Nanobody mutations against a carrier domain-containing protein from Promicromonosporaceae

Target sequence: MPTSSPRLPPADLGTPEIVRSITDVVLEIPADLPHDARFDDHDVDSLVLAEAAVVVTRLYGVEVHEWELRDAGTLQGVADVVRERVAAHRAGR

Starting nanobody, with residues numbered sequentially along the chain: QVQLQESGGGLVQAGGSLRLSCAASGSTFTKFLMTWYRQAPGKQREWVATMLSNGIALYASSVEGRFTLSRDNAKNTVYLQMNSLKPEDTAVYYCNLRAHSSEYWGQGTQVTVSS

Predicted complex (target, then binder):
């Protein structure tokens, strides 16, 4: 989906939906990368993770940084960070 | 050494347009992420728009539909076309370039939108 369209945050916070939202835009991450694969082992570098952080921030309305995604280490870890941050944001309203 | 220079800022009436440029010198990057931020006095720096390395542009909801990013790789330059400007767009606009693990900031260009 082009990012120029108005969108509500995705309602589905399952790992597959969060990962798909990232990989649909950040094309350097293969769509079929296993969710438990280590970024360090698969050439997902800091530039790619900075792009993912921007995508997450735009789509979910929460602030995440490249270093948080790097520390998460995998797509599953990234999805966990996003889910936790969205839950915290909704609770702190 | 790598330097980023913003230009194109100025004073414009509400409803007007400006085009900002962010030019990188001192190196040539084949893959980079270029981001515009803005900061009004007394406020936190706000993300405005990002050009991903694959050419996809993302925009903050407050500017979407009004601002457009474009890129000239031969000149190592990213442009921010700002249309339908509002007084709340008044800020210093900063460009940020990330290439691999390196990050660079420009010094900023002032945009002032009068009502």

All structures and binding effects described here were predicted by computation, and none was measured.

1. The first design combined L33P in the nanobody's CDR1 with S101E in CDR3. L33 had packed against target L47, A50 and E51, while S101 only grazed target S46. The result was a large predicted loss, and the starting design remained the current lead. No reliable binding pose emerged. Proline may have removed hydrophobic packing and distorted the backbone, though glutamate near an acidic surface could also have contributed.

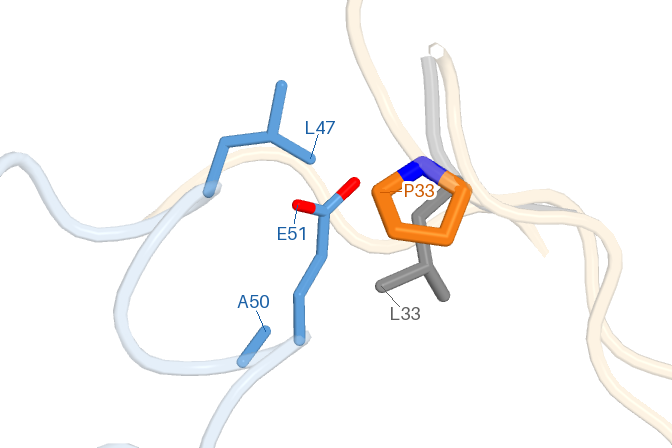
L33P overlaid on the earlier pose near target L47, A50 and E51, with the old side chain gray, the new one orange and target residues blue. Dashes in these pictures mark polar contacts in a single prediction; a bond that most other predictions lack is treated as absent in the text.

2. S53G and L58I both changed CDR2. S53 had hydrogen-bonded to target E28 and E51, and L58 had rested on target V54 and V55. The pair gave a predicted loss. G53 kept only a backbone hydrogen bond to E51, and I58 packed on target V55 and R58. Either the missing hydroxyl or the altered packing could have been responsible.

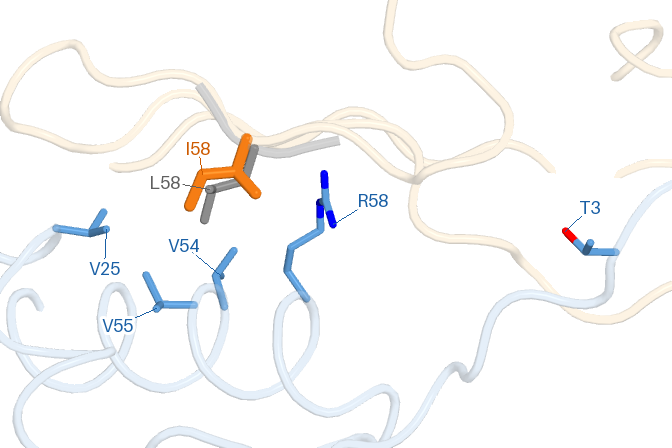
L58I beside target V25, V54, V55 and R58.

3. K31R replaced a CDR1 lysine that formed a salt bridge with target E28. A predicted gain made this design the current lead. R31 paired with target D45 instead and packed against target L47. Arginine's longer reach and flat guanidinium group probably let it combine charge pairing with packing.

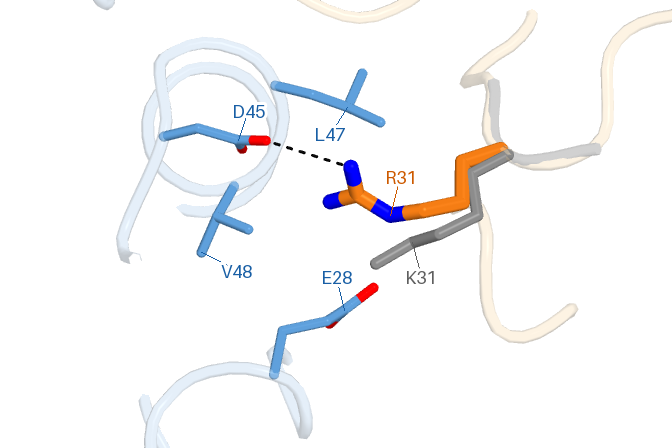
K31R among target E28, D45, L47 and V48.

4. S53G was combined with H100Y and S101R in CDR3. S53 had bonded to target E28 and E51, H100 had packed on target D45, and S101 had brushed target S46. A predicted loss followed. G53 again kept only its backbone bond, while Y100 and R101 made glancing contacts. A second loss involving S53G suggested that the hydroxyl mattered, without isolating it.

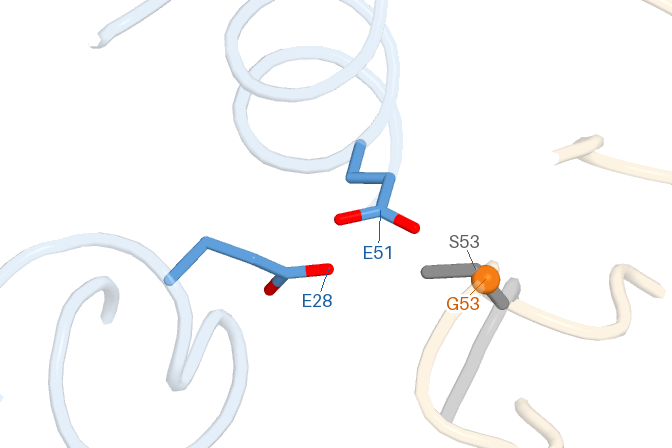
S53G next to target E28 and E51.

5. S53R and R98Y replaced the serine bonded to target E28 and E51 and a CDR3 arginine that packed on target A50 and paired with target E66. The predicted loss was large. The complex could not be modelled with confidence. Arginine may have crowded the serine's site despite its complementary charge, and tyrosine could not have supplied the salt bridge.

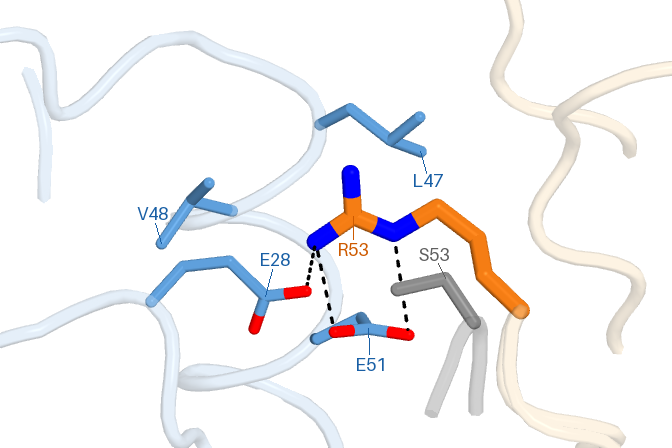
S53R near target E28, L47, V48 and E51.

6. T50N and G55W in CDR2 came with A99G in CDR3. Of the old residues, only T50 had a steady contact, against target V54. This design suffered a large predicted loss and had no dependable pose. Asparagine may have been too polar for the valine, but exchanging glycines in and out could also have reshaped the loops.

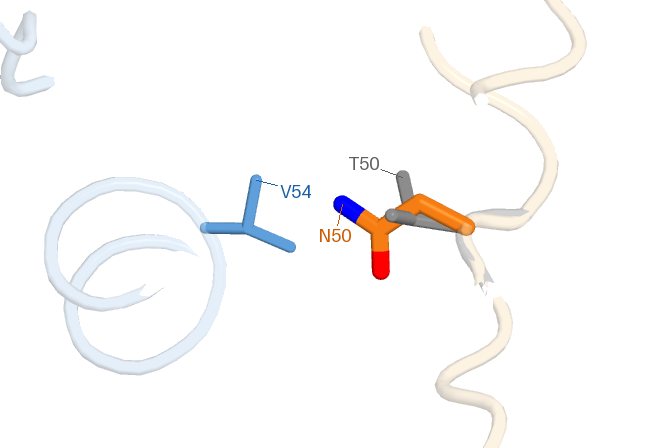
T50N overlaid on the earlier pose beside target V54.

7. A57T in CDR2 was paired with H100S. A57 had grazed target S4 and S5, and H100 had packed on target D45. Predicted binding was essentially unchanged, and the current lead stayed. T57 had no lasting contact, while S100 made a backbone hydrogen bond to target S46, which may have offset the lost packing.

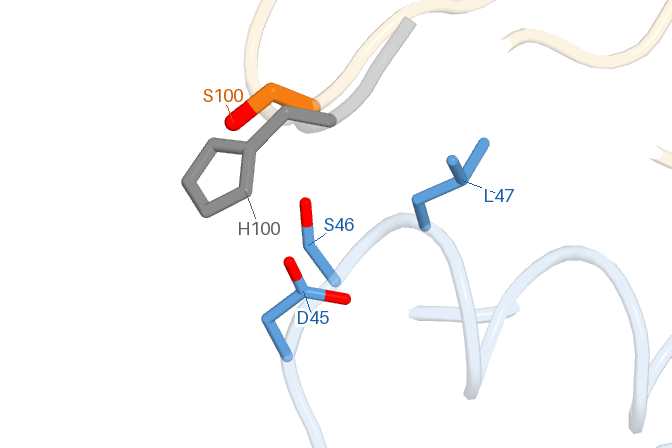
H100S beside target D45, S46 and L47.

8. A57T was tested alone, again replacing the alanine that brushed target S4 and S5. It produced no clear predicted change and was not kept. T57 just reached target T3. The position appeared peripheral, and the result implied that H100S had been roughly neutral too.

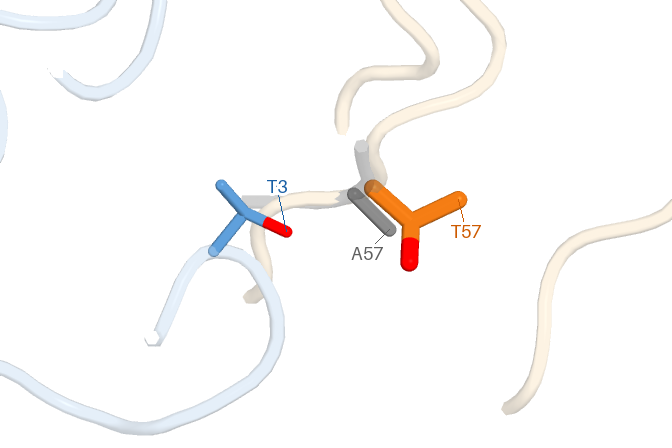
A57T near target T3.

9. N54G, G55R and A57P altered CDR2 together. N54 had hydrogen-bonded to the backbone of target V25, G55 had no steady contact, and A57 had skimmed target S4 and S5. Predicted binding held level, so the current lead was retained. G54 only grazed target L27 and E51, and neither R55 nor P57 engaged. Nanobody R98 also lost its salt bridge to target E66. Neither that bridge nor the N54 bond seemed essential.

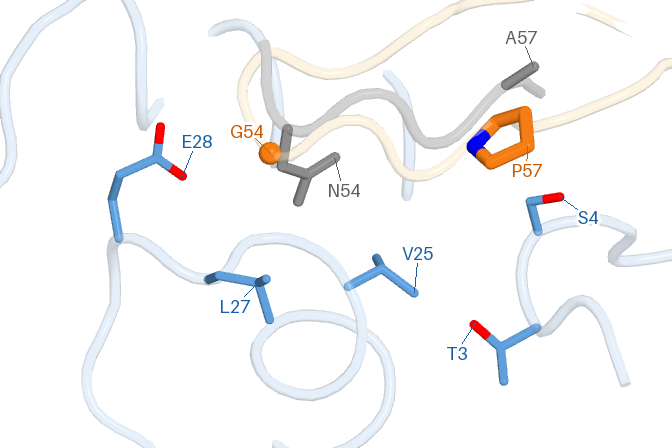
N54G and A57P with target T3, S4, V25, L27 and E28.

10. L33Q, L52Q and Y59D were made together. L33 had packed on target L47, A50 and E51, L52 on target E51, and the Y59 backbone had bonded to target R58. The outcome was a predicted loss. In a shifted pose, both glutamines packed on E51 and bonded to its backbone. D59 made a salt bridge with target R58 and backbone bonds to target R7 and R58. These polar contacts apparently did not repay the loss of two leucines.

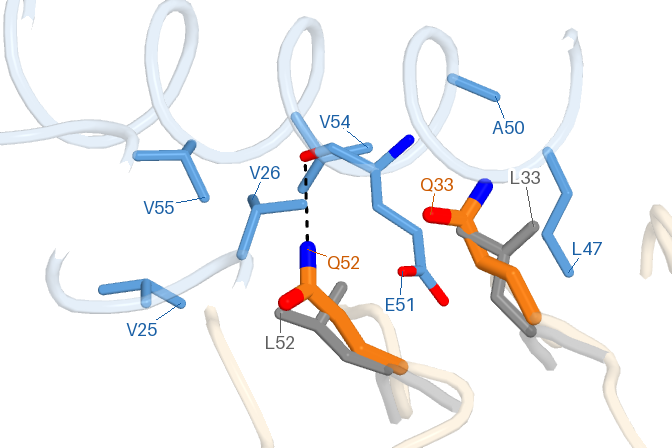
L33Q and L52Q facing target L47, A50, E51 and V54.

11. R31A removed the arginine that paired with target D45 and packed on target L47. On its own, it caused a predicted loss. A31 scarcely reached L47. Nanobody H100 gained a hydrogen bond to D45, while R98 lost its bridge to target E66. Together with design 3, this supported a long, positively charged side chain at position 31.

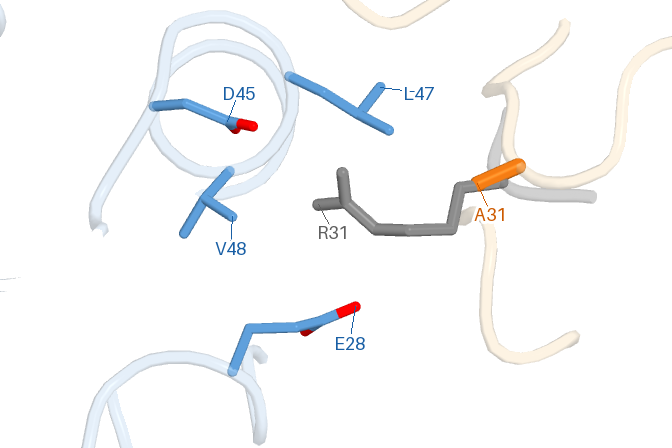
R31A among target E28, D45, L47 and V48.

12. L33A and L58G shortened two leucines, the first lying against target L47, A50 and E51 and the second against target V55. A large predicted loss resulted. The nanobody adopted a different pose, with A33 on target D24 and G58 grazing target R58 and L59. Too little hydrophobic surface probably remained to hold it against the original helix.

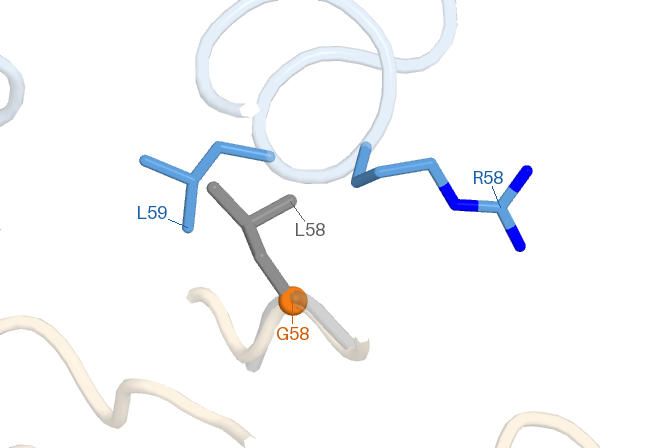
L58G near target R58 and L59, with the old binder overlaid on the new pose.

13. S53K and L58I replaced the serine bonded to target E28 and E51 and the leucine on target V55. The combination brought a predicted loss. K53 formed salt bridges with both glutamates and packed on target L47 and E51, while I58 moved to target R58. However, nanobody N54 and I56 both lost hold of target V25. The longer lysine may have displaced the loop, although L58I had also appeared in an earlier loss.

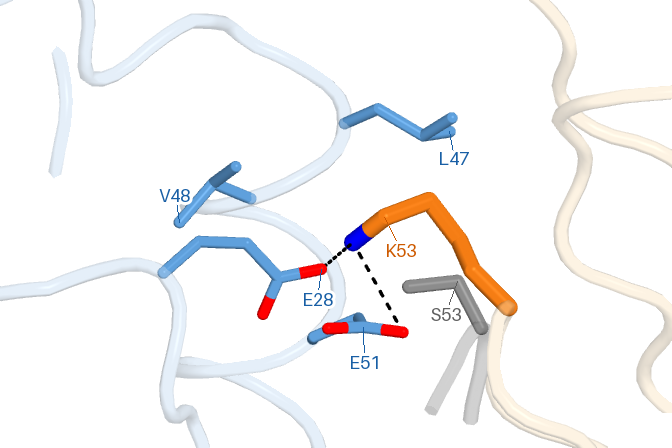
S53K among target E28, L47, V48 and E51.

14. T30K in CDR1 accompanied N54R. T30 had no steady contact, and N54 had bonded to the backbone of target V25. The design showed a predicted gain and became the current lead. R54 packed along target L27 and E28, whereas K30 stayed unengaged. That packing was a plausible cause, but either added positive charge could have helped near this acidic surface.

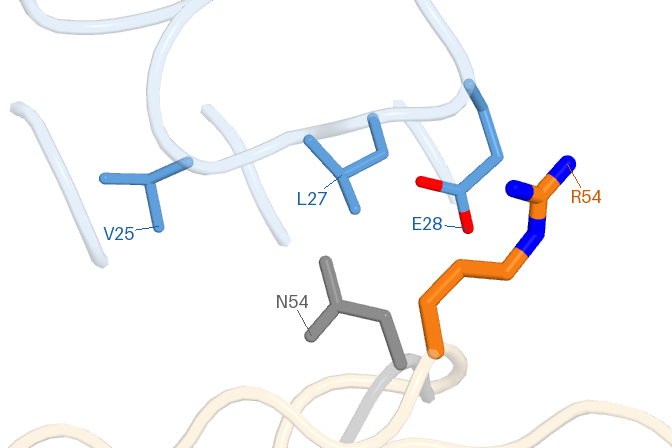
N54R beside target V25, L27 and E28.

15. R31Y, T50I and S101T spanned all three CDRs. R31 had engaged target D45 and L47, T50 had packed on target V54, and S101 had grazed target S46. There was a large predicted loss, with no trustworthy pose. Removing the charge at 31 probably contributed, as design 11 suggested, and isoleucine may have crowded V54.

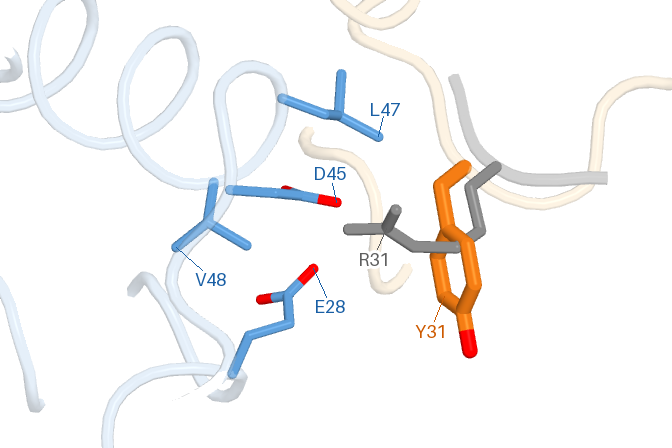
R31Y overlaid on the earlier pose near target E28, D45, L47 and V48.

16. T50A and L58R changed the threonine on target V54 and a leucine that now only brushed target V25, V54 and V55. These mutations led to a large predicted loss. No pose could be assigned reliably. Alanine may have left a gap, while arginine would have brought a charge close to the valines and to the target's own R58.

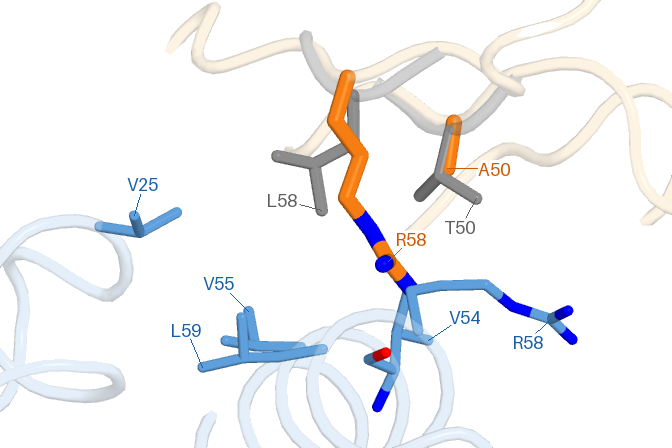
L58R and T50A overlaid on the earlier pose near target V25, V54, V55 and R58.

17. F32Y in CDR1 was combined with R54I. F32 had grazed target L47, and R54 had packed on target L27 and E28. The design took a large predicted loss. Y32 still grazed L47, but I54 made only light contacts, and nanobody L52 and I56 lost packing on the target's V25–L27 stretch. Renewed contacts from nanobody W47, Y59 and E64 to target V54 or R58 did not compensate. The branched, uncharged isoleucine may have unseated CDR2.

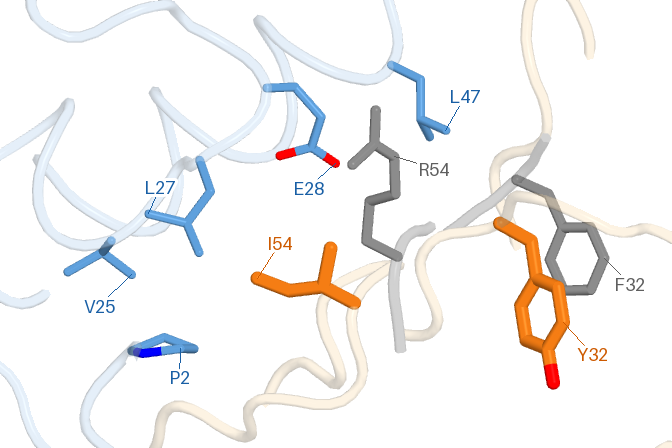
R54I and F32Y with target V25, L27, E28 and L47.

18. F32Y was paired with S102G in CDR3. F32 had lightly touched target L47, and S102 had no steady contact. The prediction was about level with the current lead, which stayed. Y32 kept the light contact and G102 remained unengaged. This pointed to R54I as the likelier source of the loss in design 17.

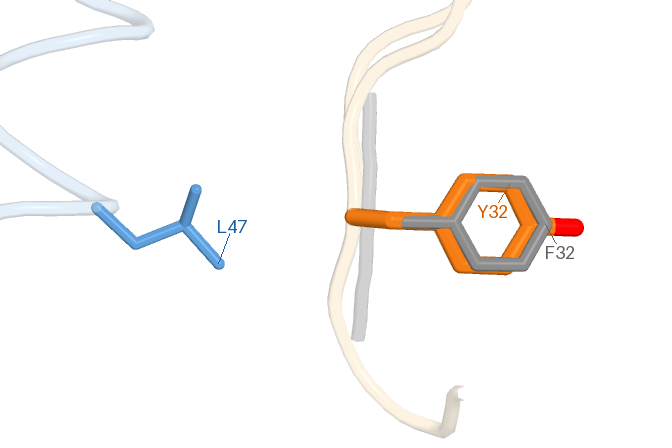
F32Y beside target L47, with the old binder overlaid on the new pose.

19. L33M, A57T and H100K were introduced together. L33 had packed on target L47, A50 and E51, A57 had no steady contact, and H100 had grazed target D45, S46 and L47. A predicted gain made this the current lead. M33 packed on target A50, E51 and V54, and K100 packed on D45 with a backbone bond to S46. T57 stayed unengaged, and nanobody R98 lost its bridge to target E66. Since A57T had been neutral earlier, methionine's flexible reach or lysine's charge near D45 probably helped, though neither was tested alone.

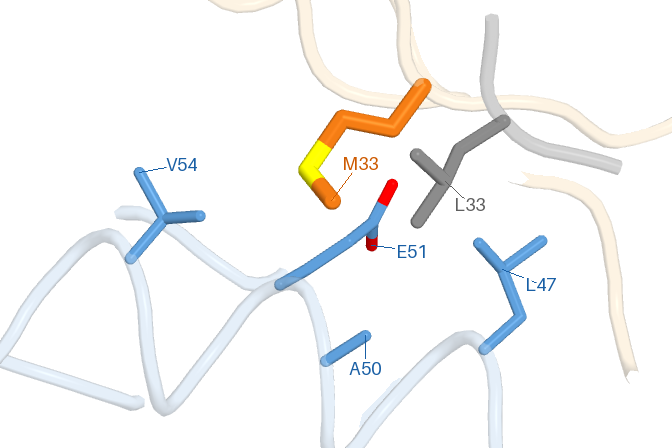
L33M against target L47, A50, E51 and V54.

Design 19 was the best overall, with a confidently modelled interface and a large predicted gain over the start. It carried T30K, K31R, L33M, N54R, A57T and H100K.

Final sequence: QVQLQESGGGLVQAGGSLRLSCAASGSTFKRFMMTWYRQAPGKQREWVATMLSRGITLYASSVEGRFTLSRDNAKNTVYLQMNSLKPEDTAVYYCNLRAKSSEYWGQGTQVTVSS

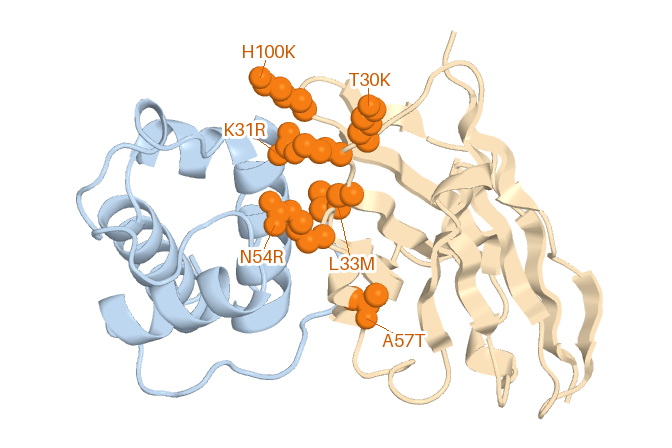
The final complex, with the target pale blue, the nanobody pale orange and side chains that differ from the start as orange spheres.

The predictions favored a binder that covered the target's S46–R58 helix with nonpolar groups and met the neighboring acidic loops with positive charge. On the helix, nanobody M33, T50, L52 and L58 covered target A50, E51, V54 and V55, supported by W47 on target R58 and R98 on target A50. Nanobody L52 and I56 also packed on target V25.

At the loops, the best-supported preference was arginine at nanobody position 31, reaching target D45 and L47. The predictions also favored a small hydrogen-bonding serine at 53, between target E28 and E51, and arginine at 54, along target L27 and E28. Lysine at 100 suited the area around target D45, though its own contribution was unresolved. Nanobody positions 32, 57 and 102 tolerated the changes tried.

The predictions argued against removing the charge at nanobody position 31. On evidence from combined mutations, they also disfavored replacing T50, S53 or L58, putting proline, alanine or glutamine at 33, and putting isoleucine at 54. Extra salt bridges brought no predicted gain when they came at the expense of existing packing.